Designing a nanobody against a Rhizobium RelE/ParE toxin

The surface in question is a stretch of helices and a neighboring strand near the N-terminus of a Rhizobium RelE/ParE family toxin, from a type II toxin-antitoxin system. It mixes hydrophobic side chains with lysines, arginines and some acidic residues. Every structure and binding effect described here is predicted by computation, not measured.

The target sequence: MIALEFDKRFRKAVIALDDESRRRAQKALKLFMENPRHPSLNFEVVLSSANYFTILVDRSRRILLEAIDVKIYRVFDIGSHDYIYRKYG

The starting nanobody: QVQLVESGGGLVQAGGSLRLSCAASGFTVSDYVMRWYRQAPGKEREWVAAIDSEDDDTYYADSVKGRFTISRDNAKNTVYLQMNSLKPEDTAVYYCNVLIVTRTTFGDEYWGQGTQVTVSA

A model of the two together, with the target as the first chain:
């Protein structure tokens, strides 16, 4: 099972999420820990040199992840596709 | 068991002030994100304010910026909402909320029972 560490940037972003968006993010992260290959997550590389990846939360939002060790990911940020790829890509 | 008990609501004239309190038990208020929400009759519950656990950064909805202040008293394990320059549209039941988010946990939220604030014209 994958372990997660939540970066301060992500924790601050969660403060501003409405309840529905927060629950969708939690569901996506739980599924990622259990099965990162699940098709609904669309787990993909953003920047391989930094070990940055994304997963889908819903139609409009992605979570940015950093692979920091075998089966350990840091959850860095959440935002739109364009925001995530502009900032981290 | 997490409990949140709001108090300090009441009837106030427009332009007045109230201070709401949220007494917490079952956890330490400085460890987690604490939030205030409100719900007006016939409307959905909306976020009002939040205070971060790490650096006490505060956040506000646009409709209350400059008028409301969230704070916490760690010795009393209590969170406050100071509401100034109150308007009739601030009339609502106000709820305290804790969001269990740490470096290692993205967990559940818990709600208080709410306290009524009524602002008369």
């Amino acid at each position: 099972m994958i372990a997660l560490e939540f970066d301060k940037r992500f924790r601050k972003a969660v403060i501003a999420l409405d309840d529905e968006s927060r629950r969708r993010a939690q569901k996506a992260l739980k599924l990622f820990m259990e099965n990162p290959r699940h098709p609904s997550l669309n787990f993909e590389v953003v920047l391989s040199s930094a070990n940055y990846f994304t997963i889908l939360v819903d139609r409009s939002r992605r979570i940015l992840l950093e692979a920091i060790d075998v089966k350990i990911y840091r959850v860095f940020d959440i935002g739109s596709h364009d925001y995530i790829y502009r900032k981290y890509g | 068991q997490v409990q949140l008990v709001e108090s300090g609501g009441g009837l106030v004239q427009a332009g007045g002030s109230l201070r709401l309190s949220c007494a917490a038990s079952g956890f330490t208020v400085s460890d987690y994100v604490m939030r205030w929400y409100r719900q007006a009759p016939g409307k959905e519950r909306e976020w009002v304010a939040a205070i971060d656990s790490e650096d006490d950064d505060t956040y506000y909805a646009d409709s209350v910026k400059g008028r409301f202040t969230i704070s916490r008293d760690n010795a009393k394990n209590t969170v406050y909402l100071q509401m100034n320059s109150l308007k009739p549209e601030d009339t609502a039941v106000y709820y305290c909320n804790v969001l269990i988010v740490t470096r290692t946990t993205f967990g559940d939220e818990y709600w208080g029972q709410g306290t009524q604030v009524t602002v008369s014209a």

Numbering runs sequentially along each chain, without an antibody numbering scheme. The binder's CDR2 initially faces the target's Lys8, Arg11, Lys12 and Ile15, while CDR3 reaches from the strand at Phe6 to the helix bearing Arg22. Each candidate is built on the best design so far, called the template, and compared with it.

The first candidate is A50L, in CDR2, where alanine only grazes the target's Ile15. For the binder in complex with the target, this is predicted to be an affinity-reducing change. No reliable binding arrangement emerges, perhaps because leucine needs more room than the position offers. Ala50 stays.

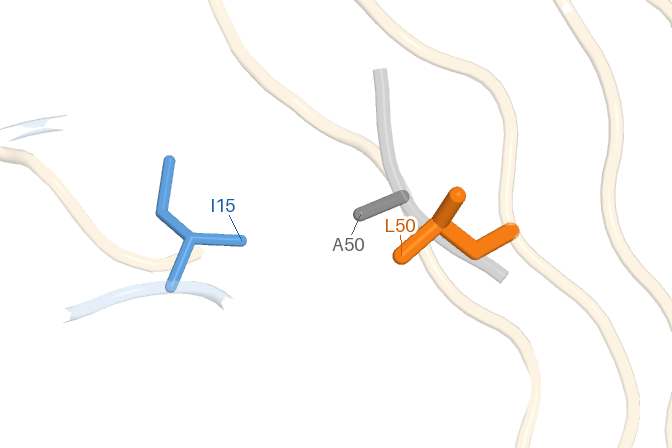
A50L beside the target's Ile15, with the old side chain in gray, the new one in orange and target residues in blue. Dashes in these pictures mark polar contacts in a single prediction; the description keeps to bonds found in a majority of the models.

E109T replaces a CDR3 glutamate that forms a salt bridge with the target's Arg22 but also lies near its negatively charged Asp19. This variant's predicted binding is far stronger than the template's. Threonine hydrogen-bonds to Asp19 and rests against Arg22. The binder's Arg35 and Trp47 gain contact with the target's Ile15, Val33 loses it, and Arg35 no longer crowds Arg22. Relieving charge repulsion probably outweighs the lost salt bridge. This candidate becomes the template.

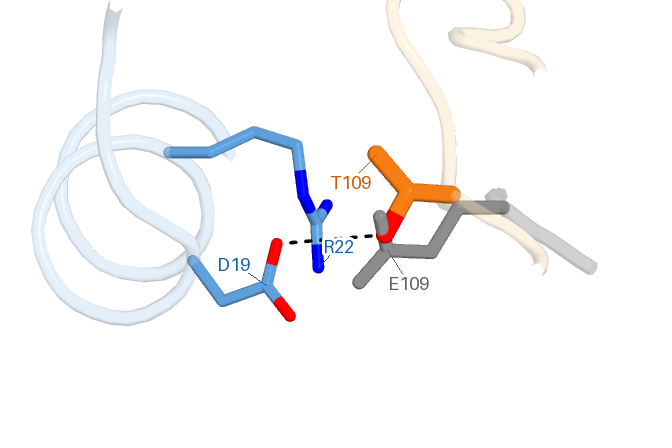
E109T with the target's Asp19 and Arg22.

T105R changes a CDR3 threonine that just brushes the target's Phe6. In the model, it leaves binding essentially unchanged. Arginine makes the same marginal contact, suggesting that this side chain contributes little to the interface. The template keeps Thr105.

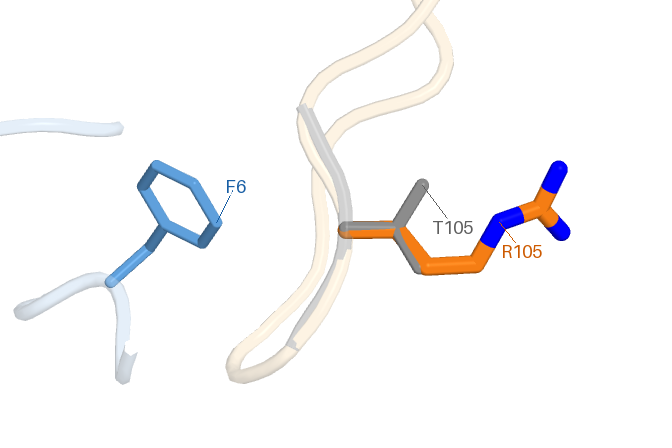
T105R near the target's Phe6.

L99N alters a CDR3 leucine lying against the target's Val14 and Arg22. With this substitution, the binder is expected to bind much less strongly. The complex cannot be modelled with confidence. A shorter, polar amide is presumably a poor partner for valine and the hydrocarbon stem of arginine, and Leu99 remains.

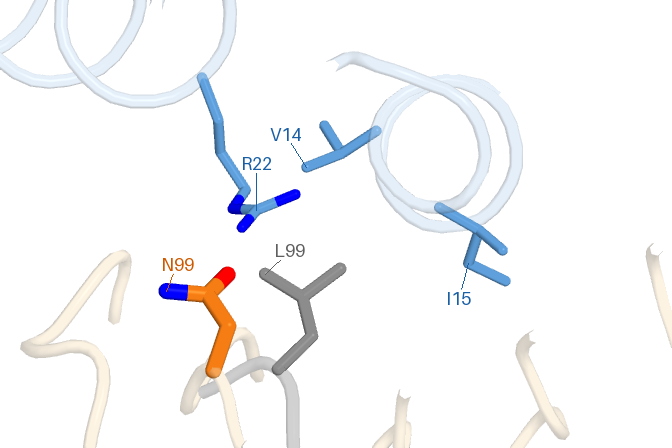
L99N with the target's Val14, Ile15 and Arg22.

E54D shortens a CDR2 glutamate that forms a salt bridge with the target's Arg11. At a glance, the prediction looks binding-neutral. Aspartate makes the same bridge, so either length of acid apparently serves. The template is unchanged.

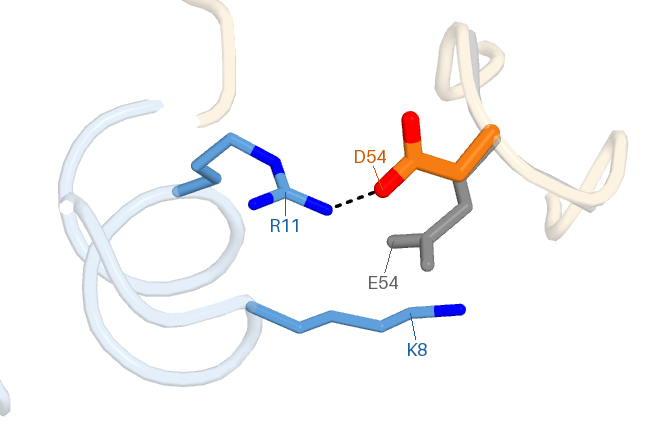
E54D with the target's Lys8 and Arg11.

L99I returns to the leucine against the target's Val14 and Arg22, exchanging it for its isomer. The predicted result is a large setback. No dependable complex appears, so Leu99 stays. Isoleucine is similarly hydrophobic but branches closer to the backbone, which suggests that shape matters here as well as greasiness.

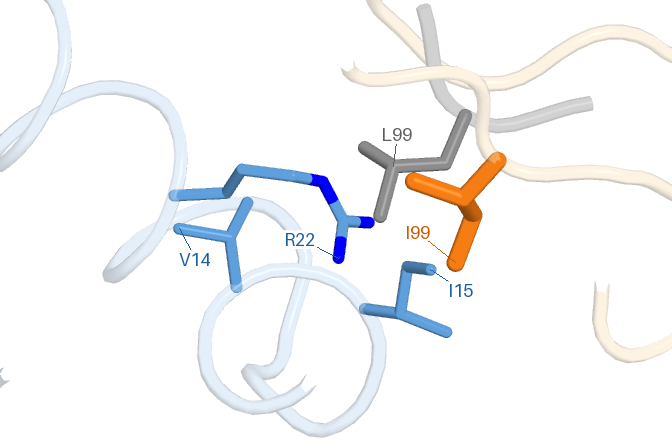
L99I with the target's Val14, Ile15 and Arg22.

V101L lengthens a CDR3 valine that sits against the target's Arg11. In the modelled complex, this is an affinity-enhancing change. Leucine keeps that contact and also reaches the target's Val14, probably filling space that valine leaves open. Nearby, the binder's Asp52 takes over from Glu54 in pairing with Arg11, and Val33 regains the target's Ile15. V101L joins E109T in the template.

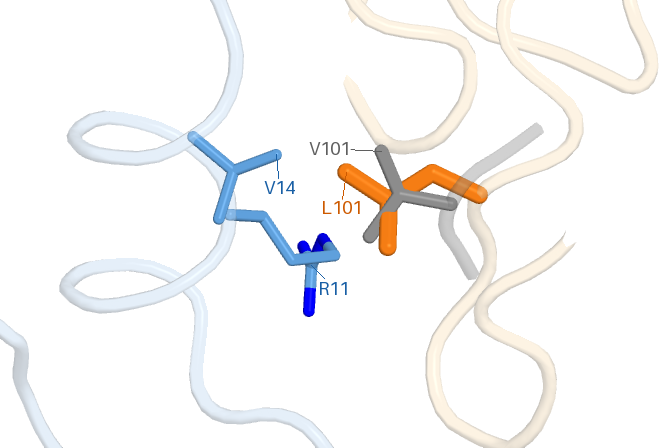
V101L with the target's Arg11 and Val14.

F106S replaces the CDR3 phenylalanine nestled among the target's Phe6, Phe10, Val14, Arg22, Ala25, Gln26 and Leu29, with a backbone hydrogen bond to Gln26. Computed binding is far weaker than the template's. The model finds no convincing placement for the binder. Small, polar serine would leave this largely hydrophobic pocket empty, so Phe106 is retained.

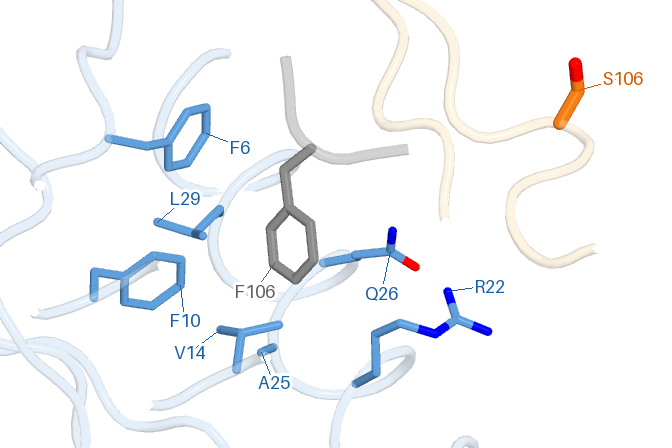
F106S laid onto the template's pose, among the target's Phe6, Phe10, Val14, Arg22, Ala25, Gln26 and Leu29.

R103E reverses the charge of a CDR3 residue whose backbone hydrogen-bonds to the backbone of the target's Phe6. It is predicted to weaken binding greatly. That hydrogen bond survives, but the binder's Arg35, Trp47 and Ala50 lose contacts with the target's Ile15. One possible cause is repulsion from the target's Glu5, which paired with Arg103 in the starting design. Arginine stays.

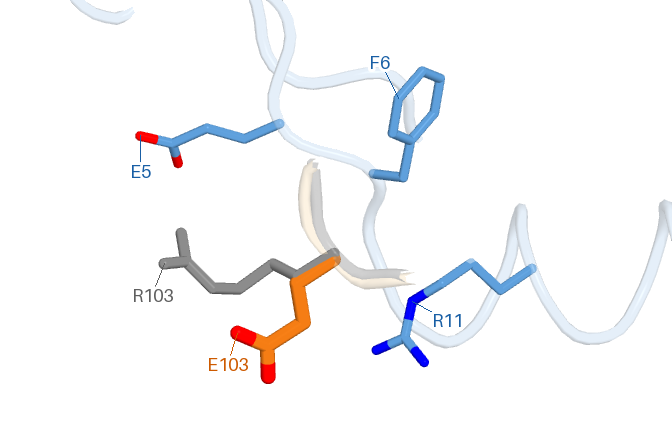
R103E with the target's Glu5, Phe6 and Arg11.

A50P revisits the CDR2 alanine, which by now rests against the target's Ile15. So modified, the binder is expected to bind far less strongly. Proline still touches Ile15, but the binder's Tyr59 loses that contact, and Trp47 loses the target's Ala16. Proline's ring and missing backbone NH may distort the local structure. Together with A50L, this suggests a position with little tolerance, and Ala50 is kept.

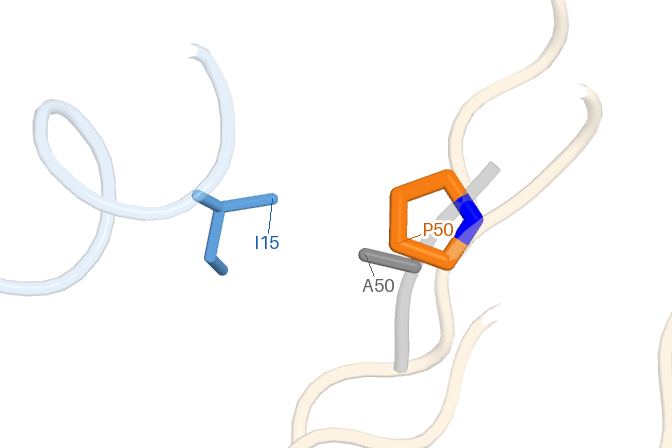
A50P beside the target's Ile15.

T109D puts an acid in place of the CDR3 threonine resting on the target's Arg22. On the computed evidence, it seems to hurt binding. Aspartate forms a salt bridge with Arg22 but sits near the target's Asp19, just as the original glutamate did. Although the binder's Tyr37 gains a hydrogen bond to Asp19, Trp47 loses the target's Ile15 and Ala16. Both acids fare worse than threonine, pointing to charge repulsion as the likely problem. Thr109 stays.

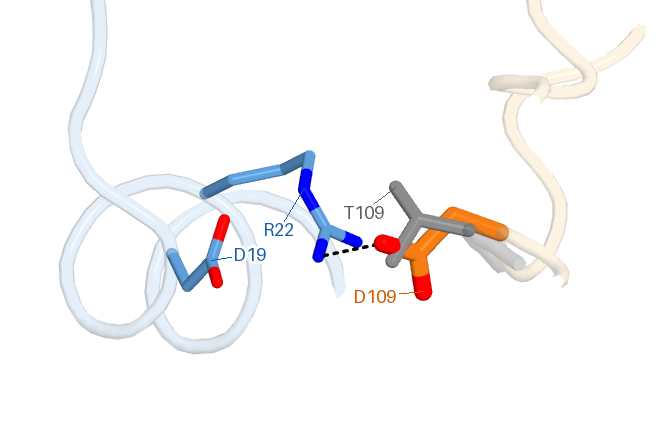
T109D with the target's Asp19 and Arg22.

F106M offers a flexible hydrophobic chain in place of the ring that fills the target's pocket around Phe6, Phe10 and Leu29. The prediction amounts to a major setback. As with serine, no trustworthy complex results. Hydrophobicity alone appears insufficient, and the pocket probably needs the bulk and flat shape of phenylalanine, which remains.

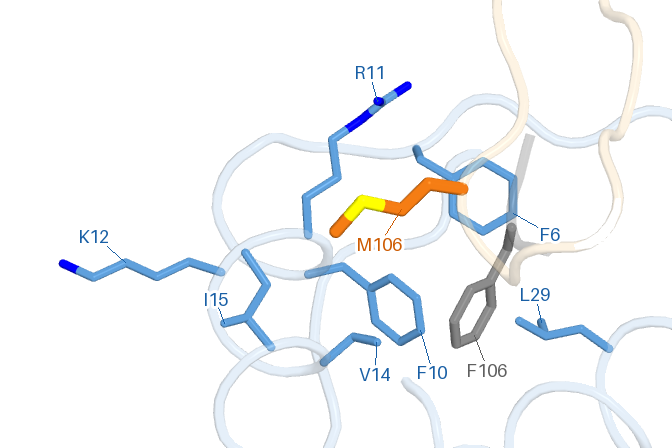
F106M with target residues including Phe6, Phe10, Val14 and Leu29.

L99I comes up again, now on the template containing Leu101, where Leu99 only lightly touches the target's Val14 and Arg22. For this complex, it is computed to be a strongly affinity-reducing change. Again the binder has no reliable placement. Such light contacts do not explain the loss, so leucine may also support the shape of CDR3. It stays.

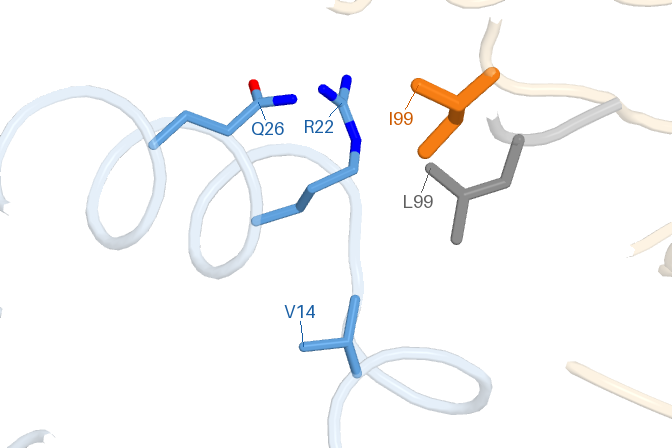
L99I laid onto the template's pose, near the target's Val14, Arg22 and Gln26.

T102I changes a CDR3 threonine that skims the target's Phe6 and Arg11. Its predicted binding is much weaker than the template's. Isoleucine skims the same residues, while the backbone hydrogen bond from the binder's Gly107 moves from the target's Gln26 to Arg22, and Tyr59 gains one to the target's Lys8. These contacts offer no clear explanation. Thr102 is retained.

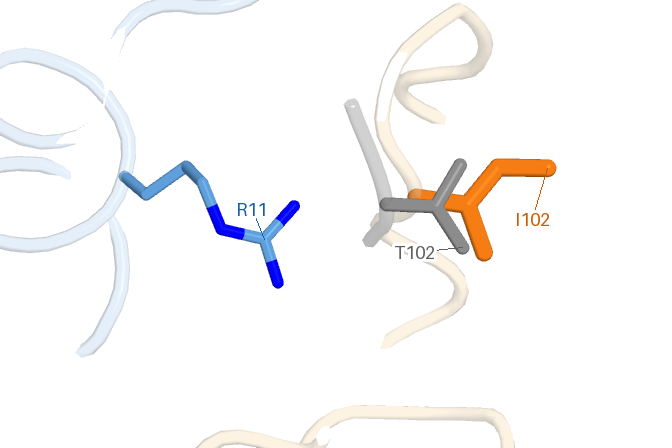
T102I near the target's Arg11.

Y59A removes a CDR2 aromatic ring lying against the target's Lys12 and Ile15. It weakens binding in the model. Alanine makes no lasting contact, and the binder's Trp47 and Ala50 also lose Ile15. Salt bridges rearrange along CDR2, including new ones to Lys12, but apparently cannot make up for the lost packing. The template keeps Tyr59.

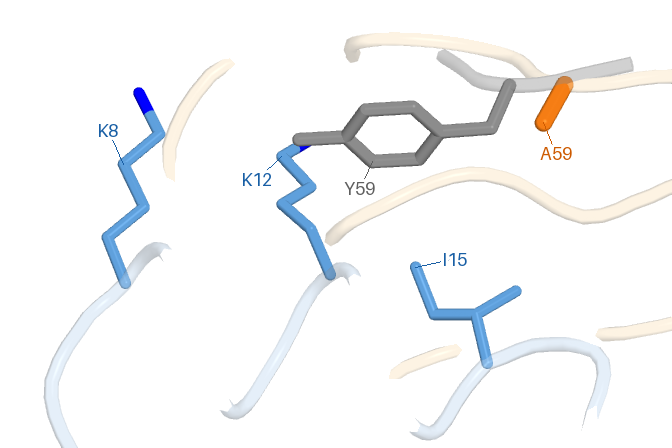
Y59A with the target's Lys8, Lys12 and Ile15.

D52K reverses the charge of a CDR2 aspartate paired with the target's Arg11. With this substitution, the binder is predicted to bind much less strongly. No confident arrangement is found. Lysine would remove the salt bridge and bring positive charge to an already positive patch, a likely reason for the loss. Asp52 stays.

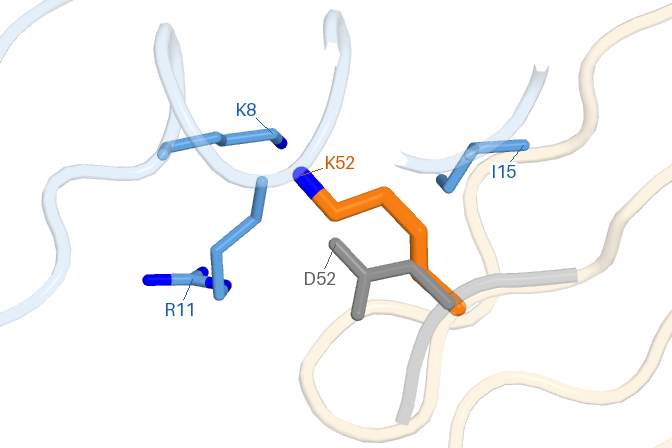
D52K laid onto the template's pose, with the target's Lys8, Arg11 and Ile15.

S53G trims a CDR2 serine that has no sustained contact with the target. Going by the prediction, it seems to help binding. Glycine makes no contact either, but the binder's Asp55 gains a salt bridge with the target's Arg11. Greater backbone freedom may let the loop present its acids better. The substitution is carried forward.

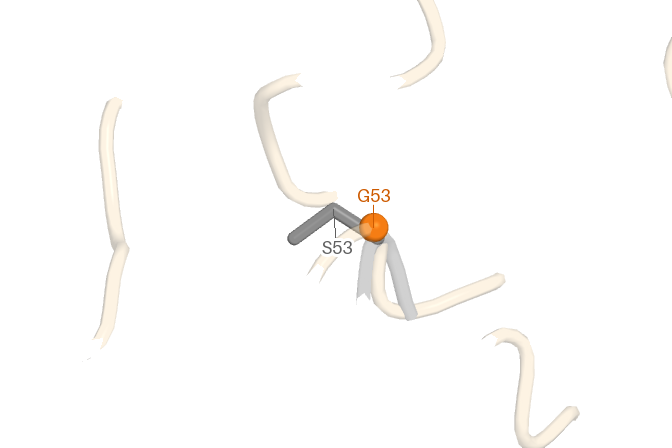
S53G, with no target residue close enough to be drawn.

The best design overall is S53G+V101L+E109T. It has a confidently modelled interface and is predicted to bind far better than the starting nanobody.

Its sequence: QVQLVESGGGLVQAGGSLRLSCAASGFTVSDYVMRWYRQAPGKEREWVAAIDGEDDDTYYADSVKGRFTISRDNAKNTVYLQMNSLKPEDTAVYYCNVLILTRTTFGDTYWGQGTQVTVSA

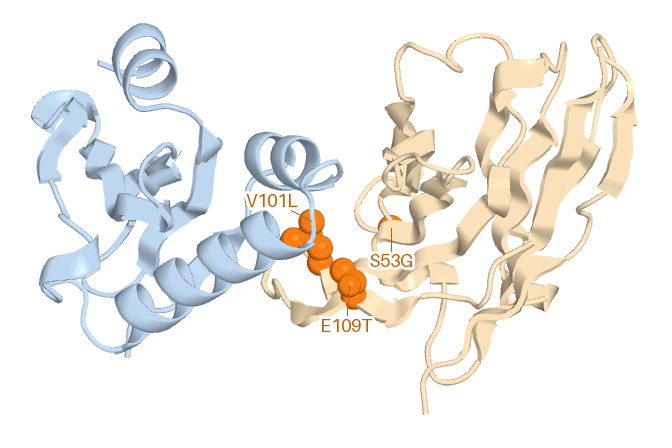
The whole final complex, with the target in pale blue, the binder in pale orange and side chains that differ from the start as orange spheres.

Against this target, the predictions favor closely fitted hydrophobic side chains in CDR3. Phe106 fills the pocket lined by the target's Phe6, Phe10, Val14 and Leu29, where neither serine nor methionine substitutes. Leucine is preferred to valine at binder position 101, against the target's Arg11, and to isoleucine or asparagine at 99. The target's Ile15 supports another cluster, made of the binder's Val33, Arg35, Trp47, Ala50 and Tyr59. There the models prefer a small alanine at 50 and an aromatic ring at 59.

The predictions also favor matching charge to the whole neighborhood. Acids at binder positions 52, 55 and 57 suit the target's Lys8 and Arg11, helped perhaps by glycine at 53, while 54 accepts either acid. Position 109 does better with neutral threonine, likely because the target's Arg22 has Asp19 beside it. Arg103, whose backbone pairs with the target's Phe6, and Thr102 are best kept, while 105 tolerates arginine. The substitutions to avoid, on these predictions, are acids at 103 or 109, lysine at 52, isoleucine at 102, leucine or proline at 50, and those that take away the rings at 59 and 106 or the leucine at 99.